# Changing a minibinder against a Bradyrhizobium antibiotic biosynthesis monooxygenase family protein

Target sequence: MKQLYSPMTGPSAGVSIARRSAIGMLGATIAMAKVSSLDEAYSQPLTPNGAEMINQKSTSEKTLSEITGAGGLLVVAQWKAREGQAEAVTAILRRFLPQAQSEPGVKMFLISRGKDDPGQFLFYELFADEAAFAAHQGSTHFKTLIAEQALPLLSTRERAQYTLL

Starting binder sequence: SPISMTREEKIELAILINMIHREYDRLEEAGELSPEEKKEYEDELQRLYYILINAPNEDGGDDSEILSLFS

Co-folded model of the target and the binder:
């Protein structure tokens, strides 16, 4: 008999709910079996992934010319936090922002909350180039604060990239 | 020692993460989730994002391209 649906199981097993729903509904590939094995390997809560600290001080005296000189990669992102999660996301982003702003390849990094909707966030991120953006996404603060903590709390996330003129 | 993933396996994991987000959205809009069930979805997503980001890339890539699949 073919299973055309996966009813929700009880709430006490968070891992099993998501896995069973996704696999049963879509006939997912081997990635799910690999994730189960990786879950055992990665259940430890720590990895001090030491991104090299940049000891160069950020200065507030950079001119607009210096910021925009030699072009750059602009990333504009918009987030919507899930109902009830706006303050949790804000707290995460307040810890994240100074670390992102200290990255050597970040020319400008701004995060704003919606004036009329505190669950909306706008990101204005100017990187020196594609490699700087890749380094940003590989940083320990991105992995722990953005990927692991913030992204699960979002209902929508949109991103667009532009080449700075 | 961490278990590595191929590019295709990371793409499959990213697709799974997006499917879980969509199912969570559907149930939340229908009013069918208790606070405990919401936390279970969020905890599972947190774990899957952790695996995606921390698993070494067998094929010698970085995670920036995989992360572009989330929206």
């Amino acid at each position: 008999m073919k299973q055309l649906y996966s009813p929700m199981t009880g709430p006490s097993a968070g891992v099993s709910i998501a896995r069973r729903s996704a696999i049963g509904m879509l006939g997912a590939t081997i990635a799910m079996a690999k994730v189960s094995s990786l879950d055992e390997a990665y259940s430890q809560p720590l990895t001090p992934n030491g991104a090299e600290m940049i000891n160069q001080k950020s200065t507030s005296e950079k001119t607009l010319s210096e910021i925009t000189g030699a072009g750059g990669l602009l990333v504009v992102a918009q987030w919507k936090a899930r109902e009830g999660q706006a303050e949790a996301v804000t707290a995460i982003l307040r810890r994240f922002l100074p670390q992102a702003q200290s990255e050597p390849g970040v020319k400008m990094f701004l995060i704003s909350r919606g004036k009329d909707d505190p669950g909306q966030f706008l990101f204005y991120e100017l990187f020196a180039d594609e490699a700087a953006f890749a380094a940003h996404q590989g940083s320990t603060h991105f992995k722990t604060l953005i990927a692991e903590q913030a992204l699960p709390l979002l209902s929508t996330r949109e991103r667009a990239q532009y080449t700075l003129l | 020692s961490p278990i590595s993933m191929t590019r295709e396996e990371k793409i499959e994991l990213a697709i799974l993460i997006n499917m879980i987000h969509r199912e969570y959205d559907r149930l939340e809009e229908a009013g069918e989730l208790s606070p405990e069930e919401k936390k279970e979805y969020e905890d599972e997503l947190q774990r899957l994002y952790y695996i995606l980001i921390n698993a070494p890339n067998e094929d010698g890539g970085d995670d920036s391209e995989i992360l572009s699949l989330f929206s």

Every complex described here is a computed model, and every binding outcome is a prediction drawn from those models.

## Glutamate 12 to leucine, leucine 45 to proline, serine 68 to alanine

What these binder changes produce is weaker predicted binding than the starting design, our current lead. Originally, Leu45 rests against target Pro152, while Glu12 and Ser68 graze target Ala31 and Arg159. The mutant cannot be placed reliably. Proline may disrupt the binder's second helix, but simultaneous changes hide the cause.

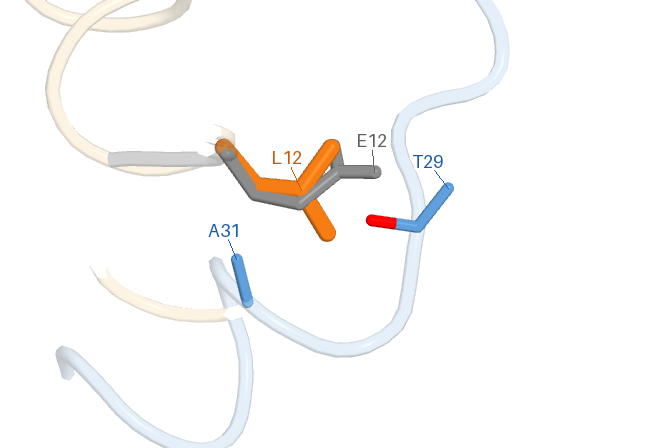
Glutamate 12 to leucine, overlaid on the earlier pose, with the old side chain gray, the new one orange, and target Thr29 and Ala31 blue. In every panel, a dashed line is a polar contact in that particular model; the text counts only contacts that most of the models share.

## Leucine 45 to tyrosine, serine 71 to glutamine

For the binder carrying this pair, modeled association is disfavored relative to the current lead. There, Leu45 meets target Pro152 and the terminal Ser71 meets target Glu158; the mutant has no dependable arrangement. Tyrosine may be too bulky for leucine's place.

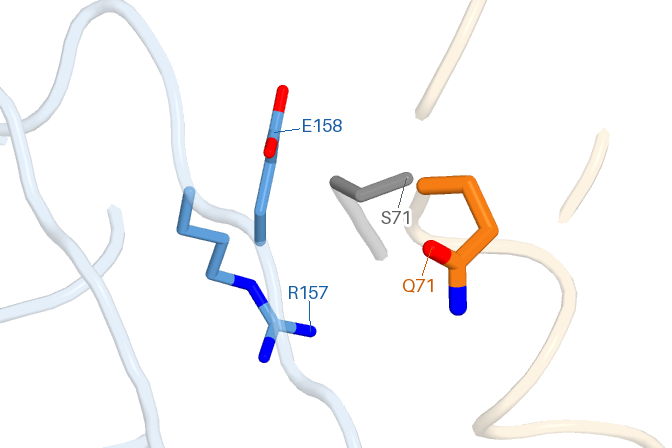
Serine 71 to glutamine, with target Arg157 and Glu158.

## Tyrosine 41 to lysine, leucine 67 to asparagine

This mutant's predicted binding is weaker than the current lead's. Binder Tyr41 has no consistent partner, but Leu67, in the third helix, lies against target Gln137 and Phe142. Polar asparagine plausibly suits that aromatic ring less well, though the mutant's placement is too uncertain to tell.

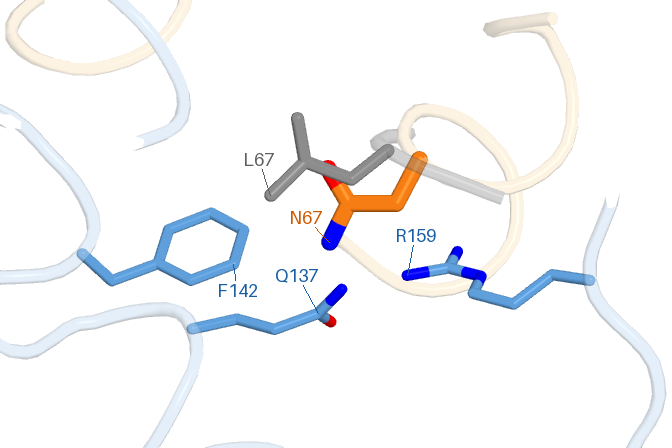
Leucine 67 to asparagine, overlaid on the earlier pose, with target Gln137, Phe142 and Arg159.

## Glutamate 40 to lysine

Glutamate 40 to lysine leaves predicted binding about the same. Binder Glu40 only brushes target Pro11, and Lys40 finds no lasting partner, which may explain why reversing the charge matters little. The binder sits differently, and the change is not kept.

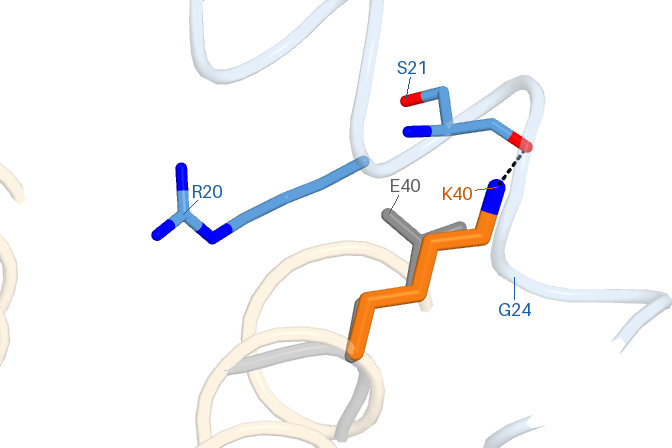
Glutamate 40 to lysine, with the old binder overlaid on the new pose beside target Arg20, Ser21 and Gly24.

## Glutamate 23 to phenylalanine, glutamate 44 to lysine, leucine 67 to alanine

With these changes, computed association is disfavored relative to the current lead. Binder Glu23 has no regular contact, but Glu44 touches target Val15 and forms a salt bridge with target Arg19. Lysine could repel that arginine, while alanine shortens Leu67's reach toward target Phe142. Neither idea can be checked, since no reliable complex emerges.

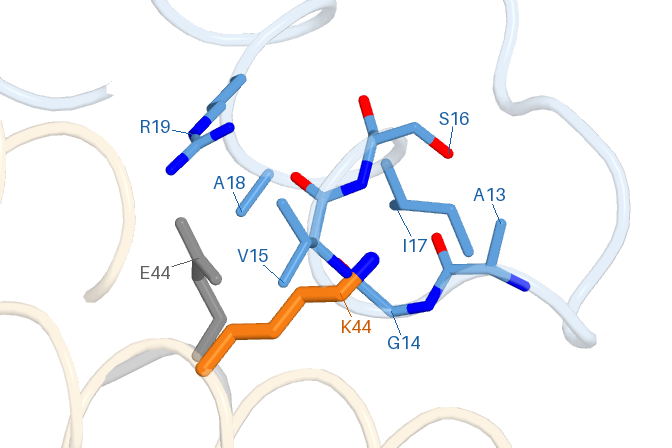
Glutamate 44 to lysine, overlaid on the earlier pose, with target Ala13 through Arg19.

## Glutamate 23 to leucine

The glutamate 23 to leucine mutant is predicted to bind more weakly than the current lead. Binder Glu23, in the first helix, has no persistent target partner, yet replacing it leaves the placement unresolved. The contacts do not explain this.

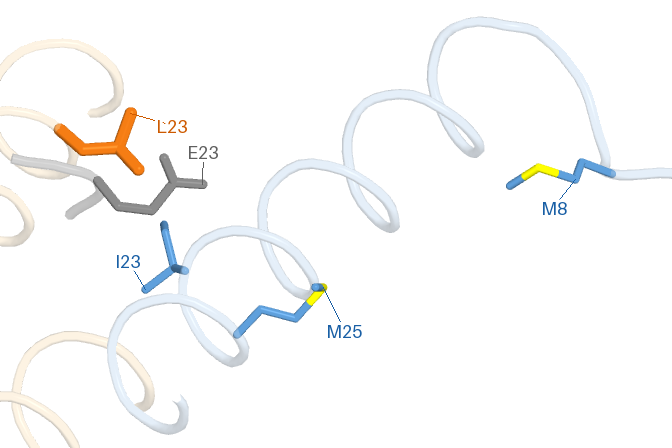
Glutamate 23 to leucine, with target Met8, Ile23 and Met25.

## Leucine 45 to isoleucine

What leucine 45 to isoleucine produces is weaker predicted binding. The fit against target Pro152 gives way to an uncertain complex. Isoleucine matches leucine in size but branches nearer the backbone, suggesting that shape matters here as well as hydrophobicity.

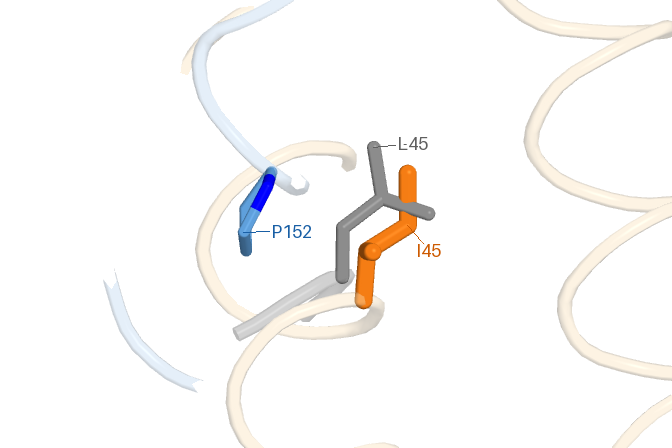
Leucine 45 to isoleucine, with target Pro152.

## Isoleucine 53 to valine

For the binder carrying isoleucine 53 to valine, modeled association is strongly favored over the current lead. Val53, in the second helix, keeps isoleucine's contacts with target Lys143 and Ala147 and adds a backbone hydrogen bond to Lys143. The binder shifts, and its Asn54 gains a hydrogen bond to target Glu148. Removing one carbon may let the helices settle closer. This mutant becomes the current lead.

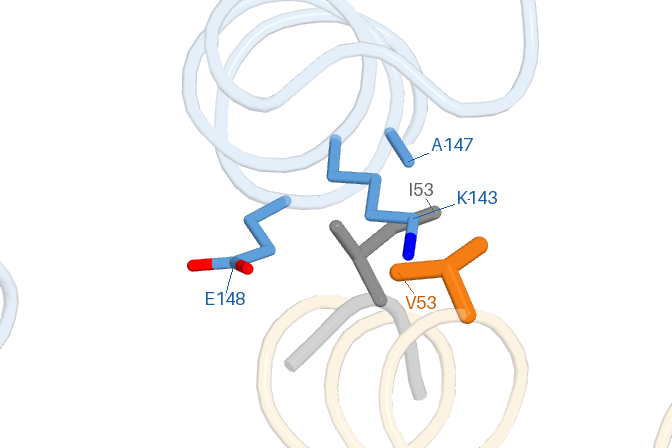
Isoleucine 53 to valine, with target Lys143, Ala147 and Glu148.

## Isoleucine 20 to leucine, glutamate 40 to aspartate

Predicted binding for this mutant is weaker than for the current lead. Binder position 20 lacks a stable contact before and after, while Asp40 picks up a glancing one with target Ser16. The binder moves, but these contacts offer no clear explanation.

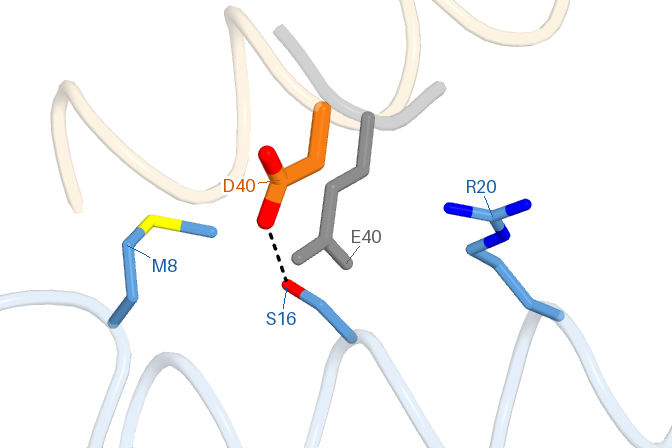
Glutamate 40 to aspartate, with target Met8, Ser16 and Arg20.

## Glutamate 42 to valine, valine 53 to aspartate

Together these changes produce far weaker predicted binding, with no trustworthy placement. Binder Glu42 lies against target Leu153 and hydrogen bonds to target Gln85, a bond valine's side chain cannot make. Aspartate would put a charge where Val53 meets nonpolar target Ala147. Either could be costly.

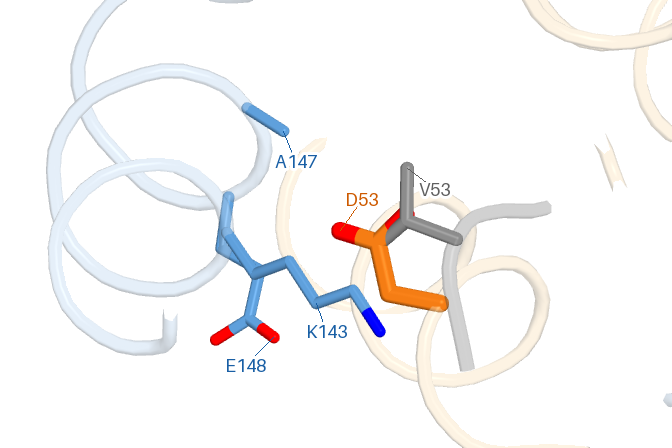
Valine 53 to aspartate, with target Lys143, Ala147 and Glu148.

## Valine 53 to tryptophan

With valine 53 to tryptophan, computed association is strongly disfavored relative to the current lead. Valine fits against target Lys143 and Ala147, whereas the mutant finds no convincing position. The large indole ring probably crowds this close approach.

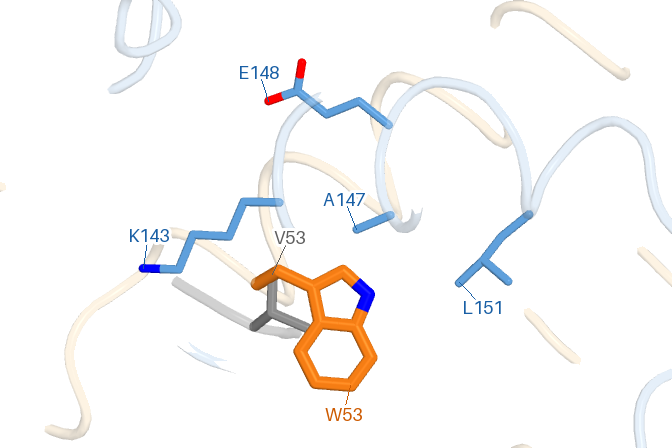
Valine 53 to tryptophan, with target Lys143, Ala147, Glu148 and Leu151.

## Leucine 45 to tyrosine

Here leucine 45 to tyrosine is assessed alone, and predicted binding is far weaker than the current lead's. Leucine's contact with target Pro152 again gives way to an unresolved complex. Alongside the isoleucine result, this suggests a spot closely matched to leucine.

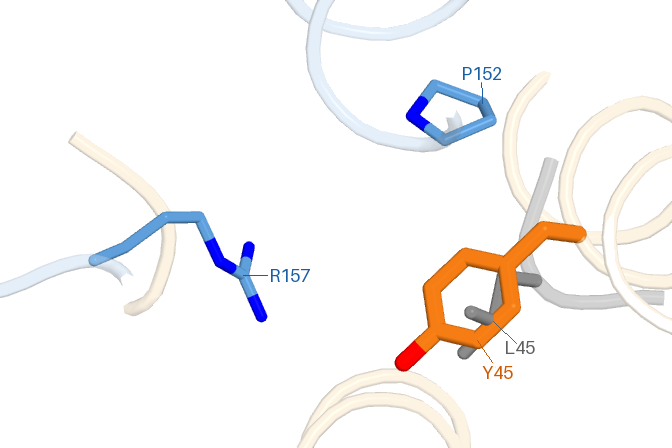
Leucine 45 to tyrosine, with target Pro152 and Arg157.

## Leucine 13 to alanine

What leucine 13 to alanine produces is much weaker predicted binding, without a reliable placement. Binder Leu13 only skims target Ile30, too little to explain the loss. It may instead support the binder's own fold.

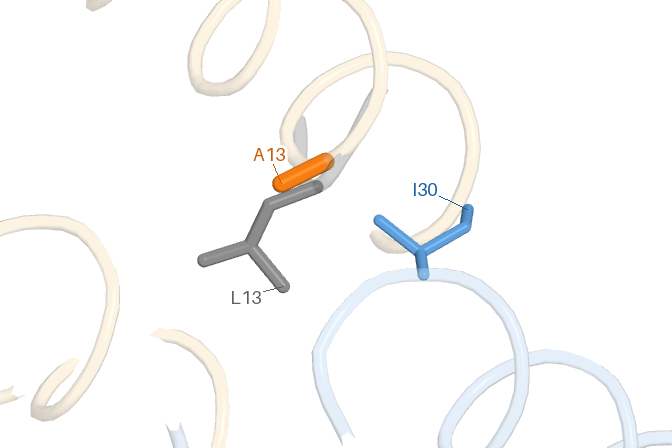
Leucine 13 to alanine, overlaid on the earlier pose, with target Ile30.

## Proline 2 to leucine, leucine 16 to tyrosine

For the binder carrying both changes, modeled association is favored over the current lead. Leu16 only grazes target Ile23, whereas Tyr16, in a shifted complex, rests against target Ile23 and Met32. Leu2 brushes target Leu38, where proline had no regular partner. Tyrosine's broader surface may help, though neither change is tested alone. Both carry forward.

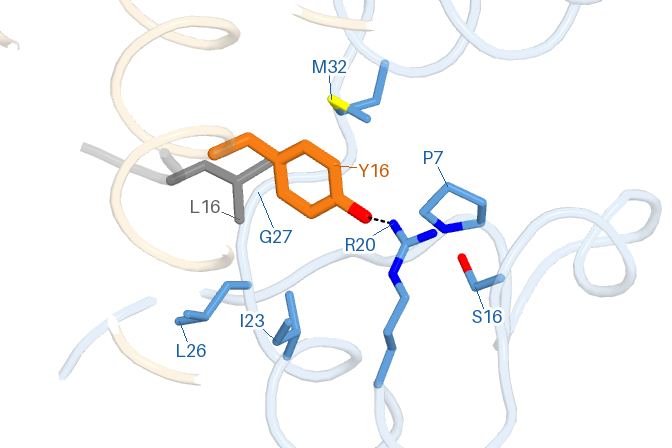
Leucine 16 to tyrosine, with target residues including Ile23, Leu26 and Met32.

## Glutamine 46 to aspartate, arginine 47 to lysine

This mutant's computed binding is far weaker than the current lead's, and its position is uncertain. Binder Gln46 lightly touches target residues including Glu148 and Pro152, while Arg47 hydrogen bonds to the backbone of target Val35. Aspartate may repel Glu148, and lysine may not reproduce arginine's bond.

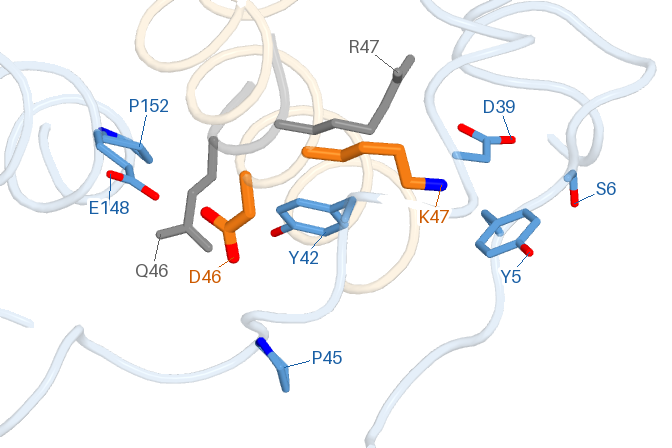
Glutamine 46 to aspartate and arginine 47 to lysine, with target residues including Asp39, Tyr42, Glu148 and Pro152.

## Histidine 21 to methionine, serine 71 to threonine

These changes produce much weaker predicted binding. Binder Met21 keeps histidine's light contacts with target Arg82 and Leu154 but loses those with Leu151 and Pro152. Binder Thr71 still brushes target Arg157, but no longer Arg159. The binder shifts, bringing its Tyr50 against target Tyr42. Losing histidine's polar ring may matter, but such small differences hardly explain the drop.

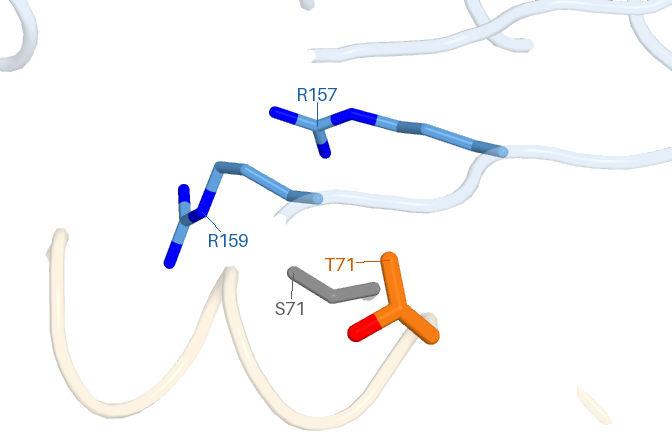
Serine 71 to threonine, with target Arg157 and Arg159.

## Arginine 26 to tryptophan, leucine 27 to phenylalanine, valine 53 to tyrosine

With these changes, predicted association is disfavored relative to the current lead. Binder positions 26 and 27 remain without steady partners. Tyr53 retains valine's contacts and reaches target Phe142, which binder Leu67 loses as the complex shifts. Binder Glu12 and His21 gain hydrogen bonds to target Ala31 and Arg157, respectively, so new contacts alone do not guarantee improvement.

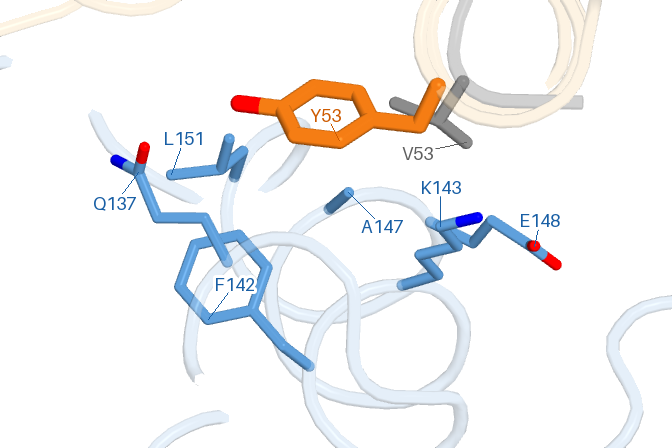
Valine 53 to tyrosine, with target residues including Phe142, Lys143 and Ala147.

## Methionine 19 to glutamate, phenylalanine 70 to tyrosine, serine 71 to threonine

This mutant's predicted binding is stronger than the current lead's. Binder position 19 trades target Leu26 for the polar Ser21. Tyr70 gives up phenylalanine's packing and backbone hydrogen bond with target Arg157, while Thr71 now hydrogen bonds to that arginine.

As the binder shifts, its Tyr16 leaves target Ile23, its Ser64 and Ser68 gain hydrogen bonds to target Gln137, and its Leu67 gains a backbone bond to target Arg159. This network may outweigh the losses, though no single change can be credited. All three are kept.

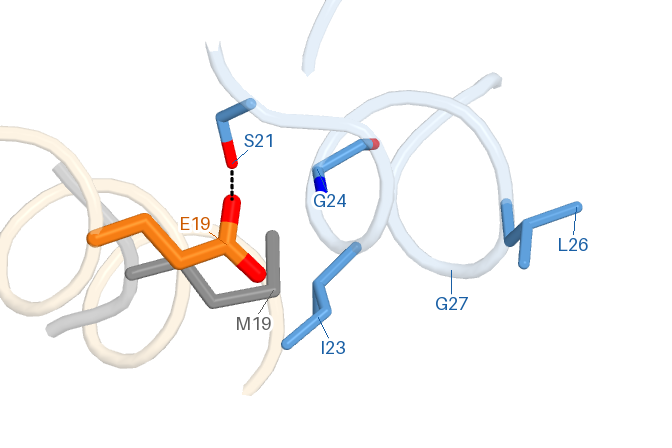
Methionine 19 to glutamate, with target residues including Ser21, Ile23 and Leu26.

## The resulting design and what the target wants

The best design overall is predicted to bind far better than the start, with a confidently modeled interface. It carries Leu2, Tyr16, Glu19, Val53, Tyr70 and Thr71.

Final binder sequence: SLISMTREEKIELAIYINEIHREYDRLEEAGELSPEEKKEYEDELQRLYYILVNAPNEDGGDDSEILSLYT

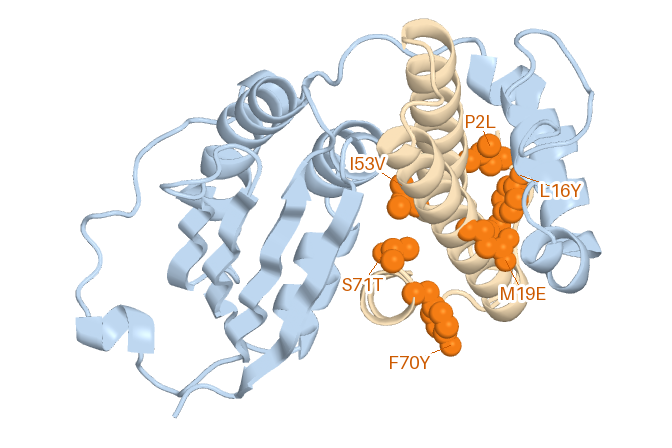
The final complex, with the target pale blue, the binder pale orange and side chains that differ from the start as orange spheres.

The predictions favor a closely fitted second helix, with leucine at binder position 45 against target Pro152 and compact valine at 53 against target Lys143 and Ala147. Single changes support both choices. Between them, binder Tyr49 covers target Ala147, Leu151 and Pro152, while polar binder Glu42 and Asn54 hydrogen bond to target Gln85 and Glu148.

Around this center, the models favor polar partners, though these are not tested individually. Binder Asp25 and Glu28 form salt bridges with target Arg82, which binder His21 and Tyr24 also engage. Binder Ser64, Leu67, Ser68 and Thr71 hold target Gln137, Arg157 and Arg159 through side-chain and backbone hydrogen bonds.

The predictions disfavor reshaping binder Leu45, placing tryptophan at 53, trimming Leu13 to alanine or turning Glu23 into leucine. Combined changes also caution, less directly, against aspartate at 46 or 53, tyrosine at 53, and giving up His21 or Leu67.